Design review of a minibinder against D,D-heptose 1,7-bisphosphate phosphatase

The target was D,D-heptose 1,7-bisphosphate phosphatase, an enzyme of heptose sugar biosynthesis. Its site was made mostly of loops, which presented tyrosines among lysines and arginines.

Target sequence: MKRAVFLDRDGTINYDKGYTYKLEDLKIYDDIIPILKKYYDSGYIIIVISNQSGINRGYFTVNDMKKFNDGIKRIFMEHGIVISDFYFCPHKPEENCECRKPKTGMVEQAVKKYGIDLKNSIVIGDRDDIDGELARNLGIKFIKVHGYSAP

Starting binder, 63 residues: MPGLDPIERELLRRLLYYRKRGEISKMDPDDRDQAIKILRHYYHETARPGESYEEFVRRLMRQ

Predicted complex (target, then binder):
């Protein structure tokens, strides 16, 4: 079984201008690639886990998000890191779904699909109250990186 | 920079509206959090030389 990095997107991989979806706004933080390379070279697979309520709010589409994610995927590949998958939650909080972080539904789907060794996996994100709480709900380690900042 | 799309402009308008009234807590929490990021980004892209964030926000609220 493979260990995974469950990786937050906005504010962790890329600068987050607010409801970020435009490829022209894609800017990757300087520090995330070296951090991930350490885990990736140690045999961890990388799985992106993001809340994207802008979709169900009608602010942007799933296709907009997928184009943005493809941009991230290409940049990571240029640095020798293959992202295994992207999971997203399109729901607003009031929709009461099981996938919106800090609920565990997206991670549970990834664990099932890839046969992940969850107990030896980690969460990397920028928010204690979302990504940290997700890690606590899963019983696994949380590594906090920077918070929101504009470039 | 005119780089704000109509949705970003509306979210910013709502944020400034509630801010003027001292009622920011009444805005949808997700929209509020994201609108604050939009406002910070807009400040960094369009502020006048030497203009503080607070001066910028006051100038926007007068428009």
């Amino acid at each position: 079984m493979k260990r995974a990095v469950f990786l937050d997107r906005d504010g962790t991989i890329n600068y987050d201008k607010g409801y970020t979806y435009k490829l022209e706004d894609l800017k990757i933080y300087d520090d995330i690639i070296p951090i991930l390379k350490k885990y990736y070279d140690s045999g961890y697979i990388i799985i992106v886990i993001s809340n994207q309520s802008g979709i169900n709010r009608g602010y942007f589409t799933v296709n907009d998000m997928k184009k943005f994610n493809d941009g991230i995927k290409r940049i990571f590949m240029e640095h020798g890191i293959v992202i295994s998958d992207f999971y997203f939650c399109p729901h607003k909080p009031e929709e009461n779904c099981e996938c919106r972080k800090p609920k565990t539904g997206m991670v549970e789907q990834a664990v099932k699909k890839y046969g992940i060794d969850l107990k030896n996996s980690i969460v990397i994100g920028d928010r204690d109250d979302i990504d940290g709480e997700l890690a606590r709900n899963l019983g696994i380690k949380f590594i906090k990186v920077h918070g929101y900042s504009a470039p | 920079m005119p780089g704000l799309d109509p949705i970003e402009r509306e979210l910013l308008r709502r944020l400034l509206y509630y801010r003027k009234r001292g009622e920011i807590s009444k805005m949808d929490p997700d929209d509020r959090d994201q609108a604050i990021k939009i406002l910070r980004h807009y400040y960094h892209e369009t502020a006048r030389p030497g203009e503080s964030y607070e001066e910028f926000v006051r100038r926007l609220m007068r428009q």

The binder began with its first two helices and nearby loops facing the target's Asp16 to Lys22 stretch, along with Arg57, Tyr59 and Arg100. All structures and binding outcomes here were computed, not measured. Each variant was built on the current lead, the best design up to that point, and compared with it.

1. In silico, D5M/D28A/D30S lowered affinity for the target sharply. In the starting binder, Asp5 paired with target Lys22, Asp28 with target Arg57, and Asp30 with target Arg57 and Arg100, besides hydrogen bonding to Ser53. The variant could not be placed reliably. Removing three carboxylates from a basic surface was the likely cause, though their separate costs were unknown.

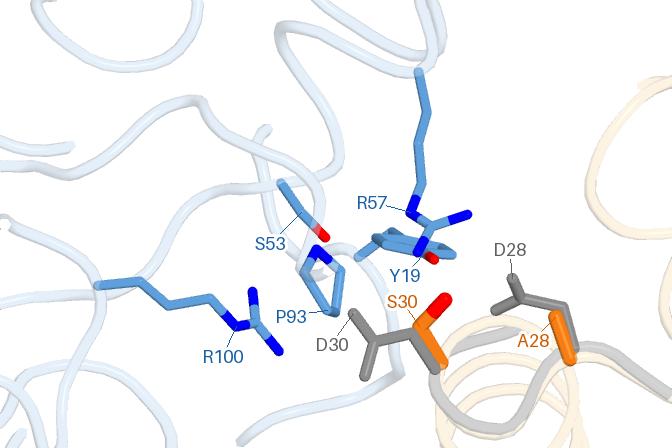
D30S and D28A overlaid on the earlier pose near target Ser53, Arg57 and Arg100, with old side chains gray, new ones orange and target residues blue. The close-ups each come from a single predicted structure, whose polar contacts are dashed; the text follows the consensus of the predictions, so the two can differ.

2. With D5I/Q34R/R40Y swapped in, the design ended up a far weaker predicted binder. Binder Gln34, on helix 2, had rested on target Gly18 and Tyr19 and hydrogen bonded to the Tyr19 backbone, while binder Arg40 only grazed target Tyr148. No dependable complex emerged. Arginine may have been too long for that close fit, and isoleucine could not keep the salt bridge to target Lys22.

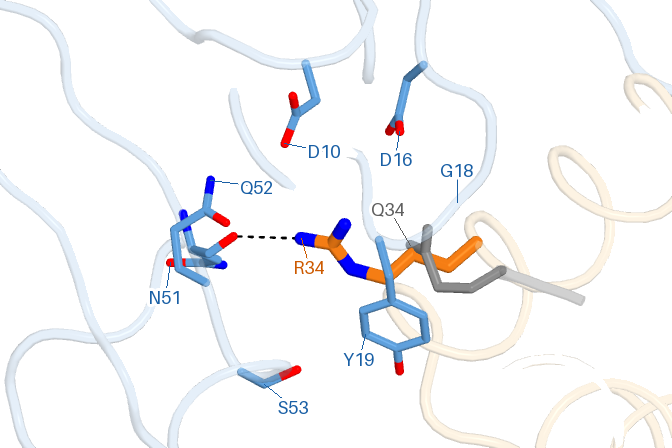
Q34R beside target Asp16, Gly18 and Tyr19.

3. The E8S/L11W/D30L variant was compared with the current lead, and its predicted binding was judged far worse. On binder helix 1, Glu8 had paired with target Lys17, and Leu11 had lain against target Tyr19 and Tyr59. The new binding mode was uncertain. A bulky indole could have crowded those tyrosines, while binder positions 8 and 30 lost the charges their salt bridges required.

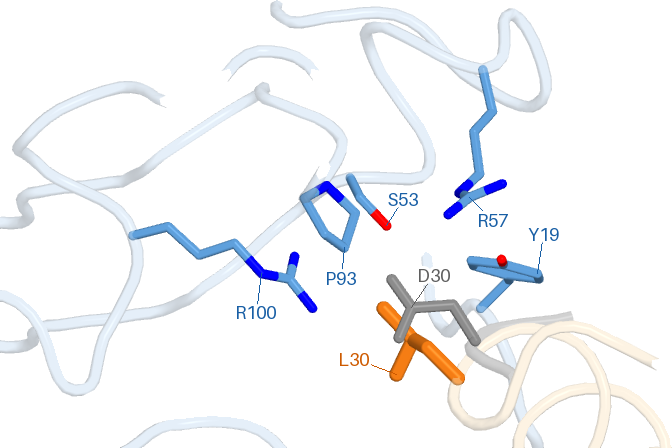
D30L overlaid on the earlier pose near target Ser53, Arg57 and Arg100.

4. All told, the I7V/D31G/Q34V variant was predicted to bind much more weakly. Binder Ile7 had touched target Tyr59, and binder Asp31 had hydrogen bonded to target Tyr19 and Tyr59 while pairing with Arg57. No trustworthy structure resulted, but glycine could offer none of those side-chain bonds, and valine at 34 had no amide for the target backbone. Both may also have destabilized helix 2.

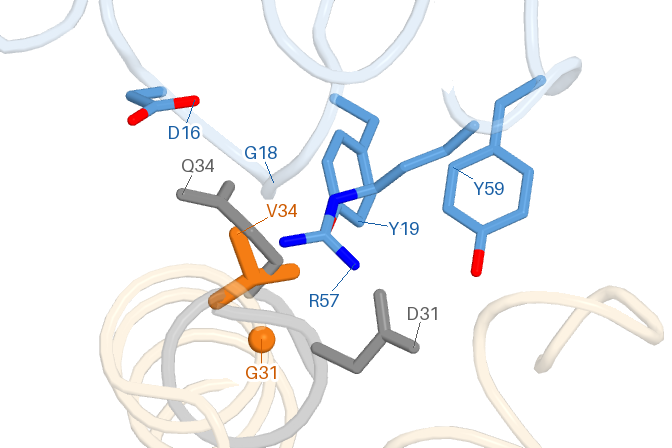
Q34V and D31G near target Gly18, Tyr19, Arg57 and Tyr59.

5. D31N/K37E/R40G yielded a binder expected to grip the target far less firmly than the current lead. Binder Lys37 had formed a salt bridge with target Asp16 and lain against Gly18 and Tyr148. The variant found no convincing placement. Glutamate probably repelled that aspartate, while asparagine at binder position 31 gave up the charge that complemented target Arg57.

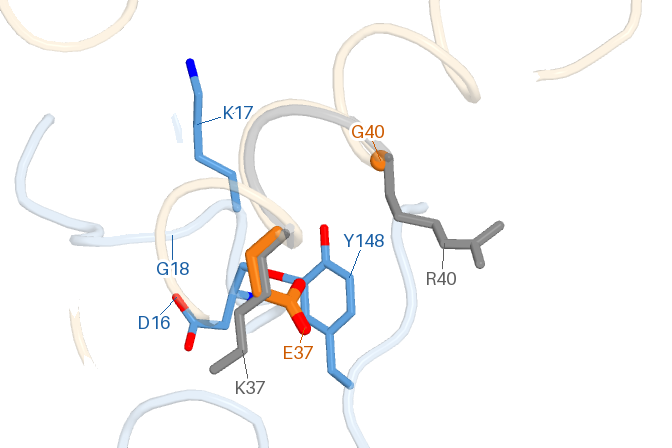
K37E and R40G overlaid on the earlier pose near target Asp16, Gly18 and Tyr148.

6. In silico, I7V/D33E raised affinity, and this variant became the current lead. Binder Val7 kept the contact with target Tyr59. Where binder Asp33 had scarcely reached target Arg127, the longer Glu33 formed a salt bridge, although binder Asp30 lost its hydrogen bond to target Ser53. The new charge pair was a plausible source of the gain, but neither mutation was tested alone.

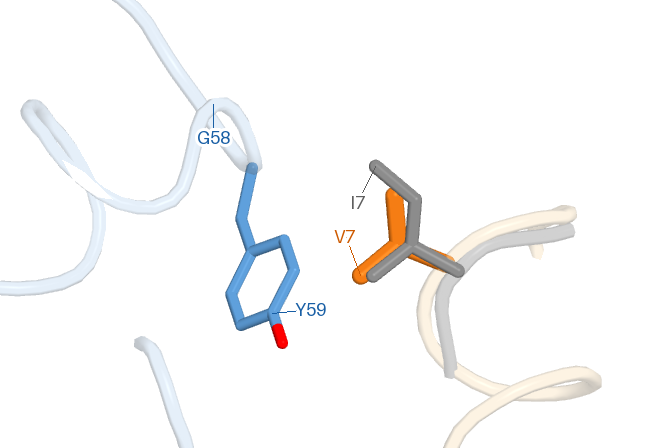
I7V beside target Gly58 and Tyr59.

7. Swapping in V7I/D31E/E33D left a weaker predicted binder. Binder Glu31 still bonded to target Arg57 and Tyr59 but no longer to Tyr19. Packing also lapsed between binder Leu11 and target Tyr59, and between binder Gln34 and target Gly18. The other two mutations restored starting residues, yet Asp33 now reached target Arg127, which suggested that extra length at position 31 had disturbed a close fit.

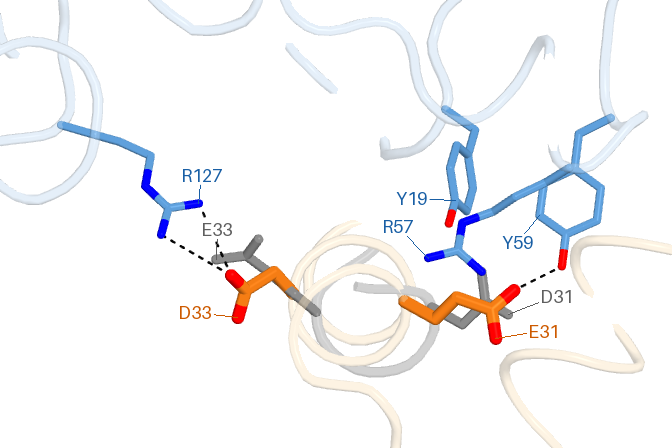
D31E and E33D with target Tyr19, Arg57, Tyr59 and Arg127.

8. Set against the current lead, V7M/D31L/I38L was judged far worse in modelled binding. Binder Leu31 touched target Tyr19, Arg57 and Tyr59 but made none of the aspartate's polar bonds. Binder Met7 still met target Tyr59, and binder Leu38 kept the backbone hydrogen bond to target Lys17 but left Gly18. Nonpolar contact at 31 seemed a poor substitute, though the other mutations may have contributed.

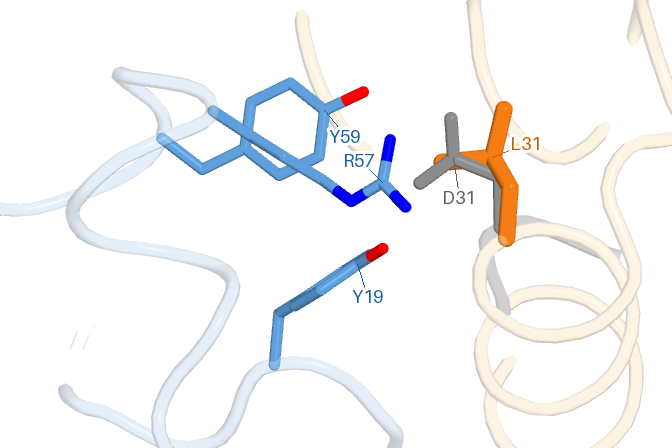
D31L among target Tyr19, Arg57 and Tyr59.

9. Overall, the E8P/L11Q variant was computed to bind much more weakly. Its position on the target was unresolved. Proline removed the acid that had paired with target Lys17 and may have distorted binder helix 1. Glutamine put a polar amide where leucine had covered the rings of target Tyr19 and Tyr59, probably a poorer match.

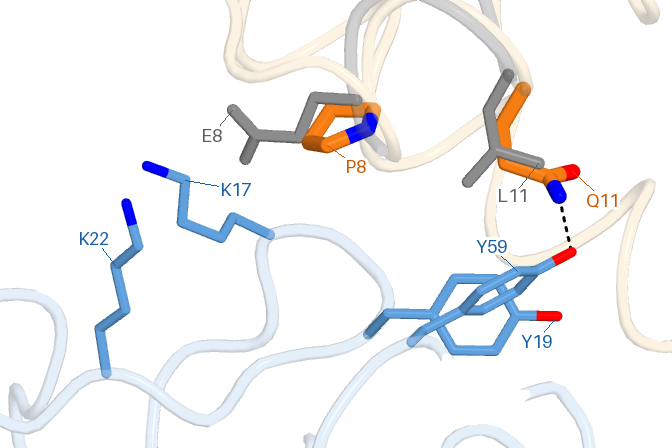
L11Q and E8P near target Lys17, Tyr19, Lys22 and Tyr59.

10. L11M/D28G produced a binder with a much looser predicted grip. There was no reliable complex to explain so large a loss. Methionine kept binder position 11 hydrophobic but may have fitted the target tyrosines less snugly than branched leucine. Glycine removed a salt bridge to target Arg57 and could have loosened the binder loop.

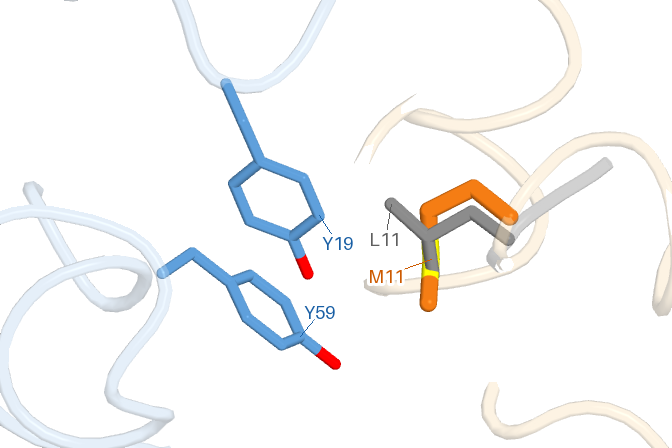
L11M beside target Tyr19 and Tyr59.

11. In silico, G3H/D5S/K37D greatly reduced affinity. Binder Gly3 had no consistent partner, but Asp5 had bonded to target Tyr21 and Lys22, and binder Lys37 to target Asp16. The variant could not be positioned with confidence. As in variant 5, an acid at 37 likely turned attraction into repulsion, and once again another salt bridge was removed alongside it.

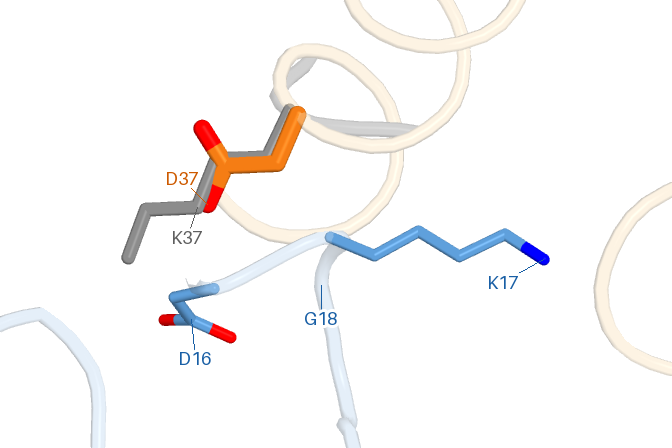
K37D overlaid on the earlier pose near target Asp16, Lys17 and Gly18.

12. Once V7A/D30K was swapped in, the design was predicted to be a far weaker binder. No credible pose was found. Binder Asp30 had paired with target Arg57 and Arg100, so lysine presumably brought positive charge into an already positive patch. Alanine at binder position 7 also offered less surface to target Tyr59.

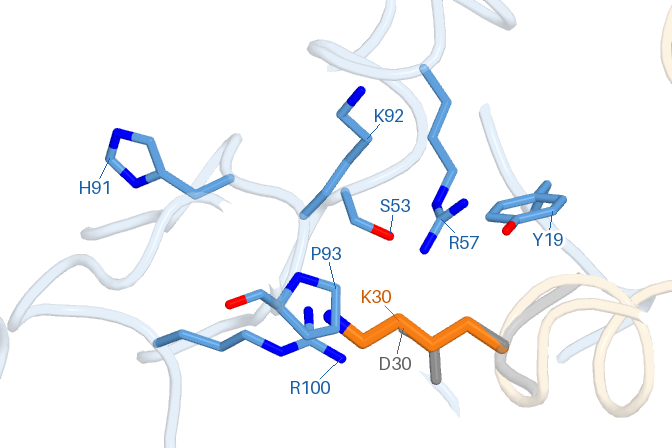
D30K overlaid on the earlier pose near target Arg57, Lys92 and Arg100.

13. The Q34F/K37F/I38N variant was weighed against the current lead, and its computed binding was far worse. Both phenylalanines found contacts, binder Phe34 with target Lys17 through Tyr19 and binder Phe37 with target Lys17, Ala150 and Pro151. However, the hydrogen bonds to the target backbone at Lys17 and Tyr19 disappeared, as did the salt bridges to target Asp16 and Arg127. Aromatic packing apparently could not replace them.

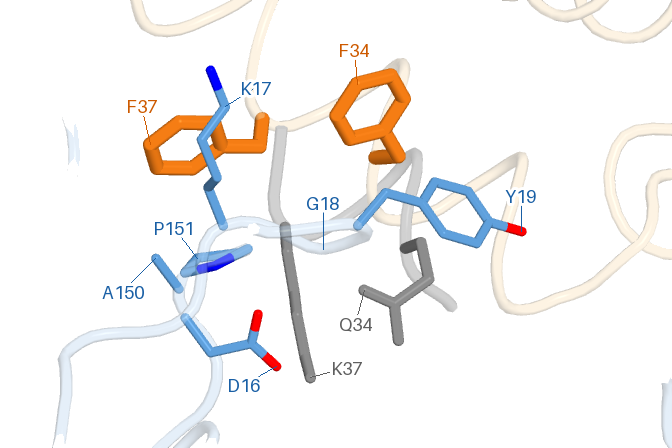
Q34F and K37F with target Asp16 through Tyr19, Ala150 and Pro151.

14. All told, E10Y/D30E/Q34N was predicted to bind more strongly, and it became the current lead. Binder Glu30 kept the salt bridges to target Arg57 and Arg100, lay against Arg57 and regained the hydrogen bond to Ser53. The shorter binder Asn34 preserved glutamine's contacts, while Tyr10 only brushed target Tyr59. Elsewhere, binder Glu8 gained a salt bridge to target Lys22 but neared the acidic Asp25, and binder His41 and Tyr42 lost hydrogen bonds to the target. Greater reach at 30 may have helped, but no mutation was isolated, and the Ser53 bond had also returned in variants 7 and 8.

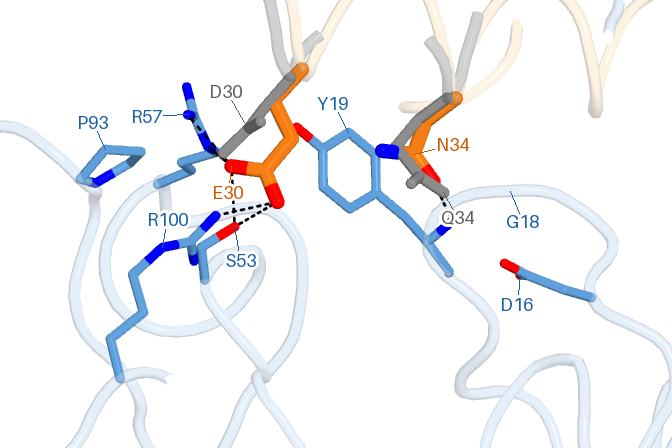
D30E and Q34N with target Gly18, Tyr19, Ser53, Arg57 and Arg100.

15. I24E/S25D yielded a binder expected to grip about as firmly as the current lead, which was retained. Neither binder loop position engaged the target consistently, before or after. Binder Tyr10 settled against target Tyr59 and binder Tyr42 regained its contacts with target Lys17, without evident benefit.

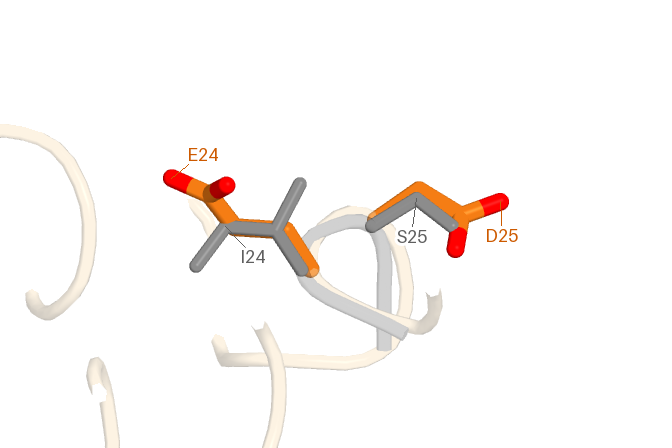
I24E and S25D, with no target residue near enough to draw.

16. In silico, L11Y/I36V lowered affinity steeply. Binder Tyr11 touched and hydrogen bonded to target Tyr59 but lost leucine's contact with Tyr19. The smaller binder Val36 no longer reached target Pro151, and binder Ile38 came away from target Gly18. The new hydrogen bond seemingly did not repay the lost packing, though the two mutations' shares were unknown.

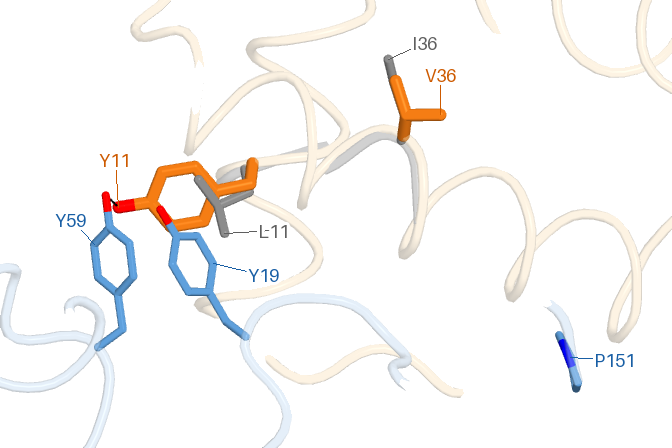
L11Y and I36V with target Tyr19, Tyr59 and Pro151.

17. With R13E/R58E swapped in, the design was predicted to bind much like the current lead, and the mutations were not carried forward. These positions, on binder helices 1 and 3, made no lasting target contact with either charge, which probably explained the indifference.

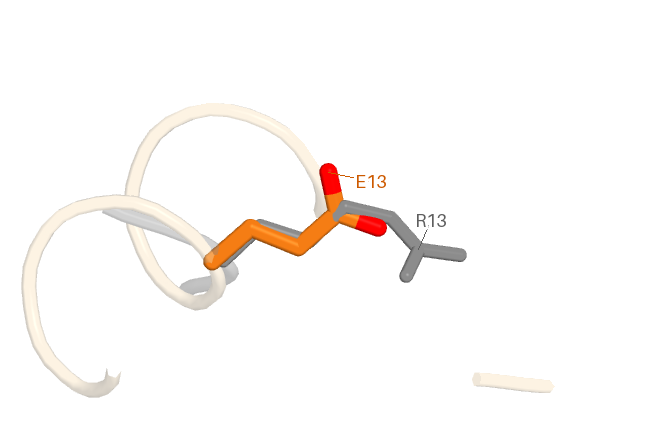
R13E, with no target residue near enough to draw.

The best design was variant 14, which carried I7V/E10Y/D30E/D33E/Q34N relative to the start. Its predicted binding was far better than the starting binder's, and its interface was modelled with confidence.

Final binder: MPGLDPVERYLLRRLLYYRKRGEISKMDPEDRENAIKILRHYYHETARPGESYEEFVRRLMRQ

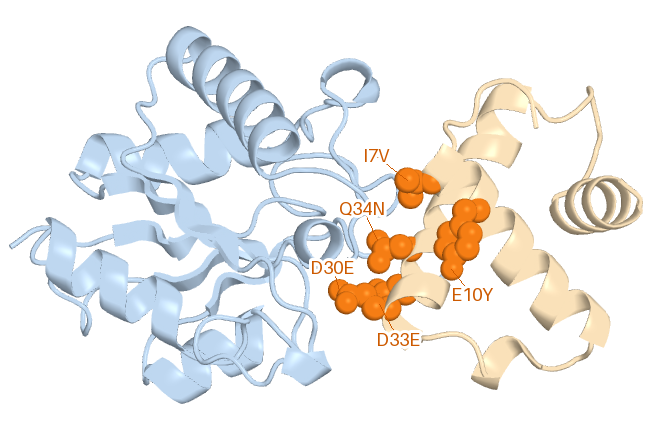
The whole final complex, with the target pale blue, the binder pale orange and side chains that differ from the start as orange spheres.

The predictions favored an acidic patch at the start of binder helix 2, facing the target's arginines: Asp28 in the preceding loop for Arg57, Glu30 for Arg57 and Arg100, and Glu33 for Arg127. Glutamate accompanied the gains at 30 and 33, whereas position 31 did best as aspartate, which bonded to target Tyr19, Arg57 and Tyr59 together. Along the target's Asp16 to Tyr19 loop, the favored binder residues were an amide at 34 (asparagine or glutamine), lysine at 37, isoleucine at 38 and the unvaried His41.

Around that core, the predictions favored binder Leu11 across target Tyr19 and Tyr59, a branched hydrophobe such as valine at 7, Ile36 against target Pro151, and acids at 5 and 8 for target Lys22 and Lys17. They disfavored variants that removed or reversed paired charges, traded polar bonds for hydrophobic bulk, or replaced Leu11, while binder positions 13, 24, 25 and 58 tolerated acids. Because every variant combined mutations, each single-position preference remained an inference.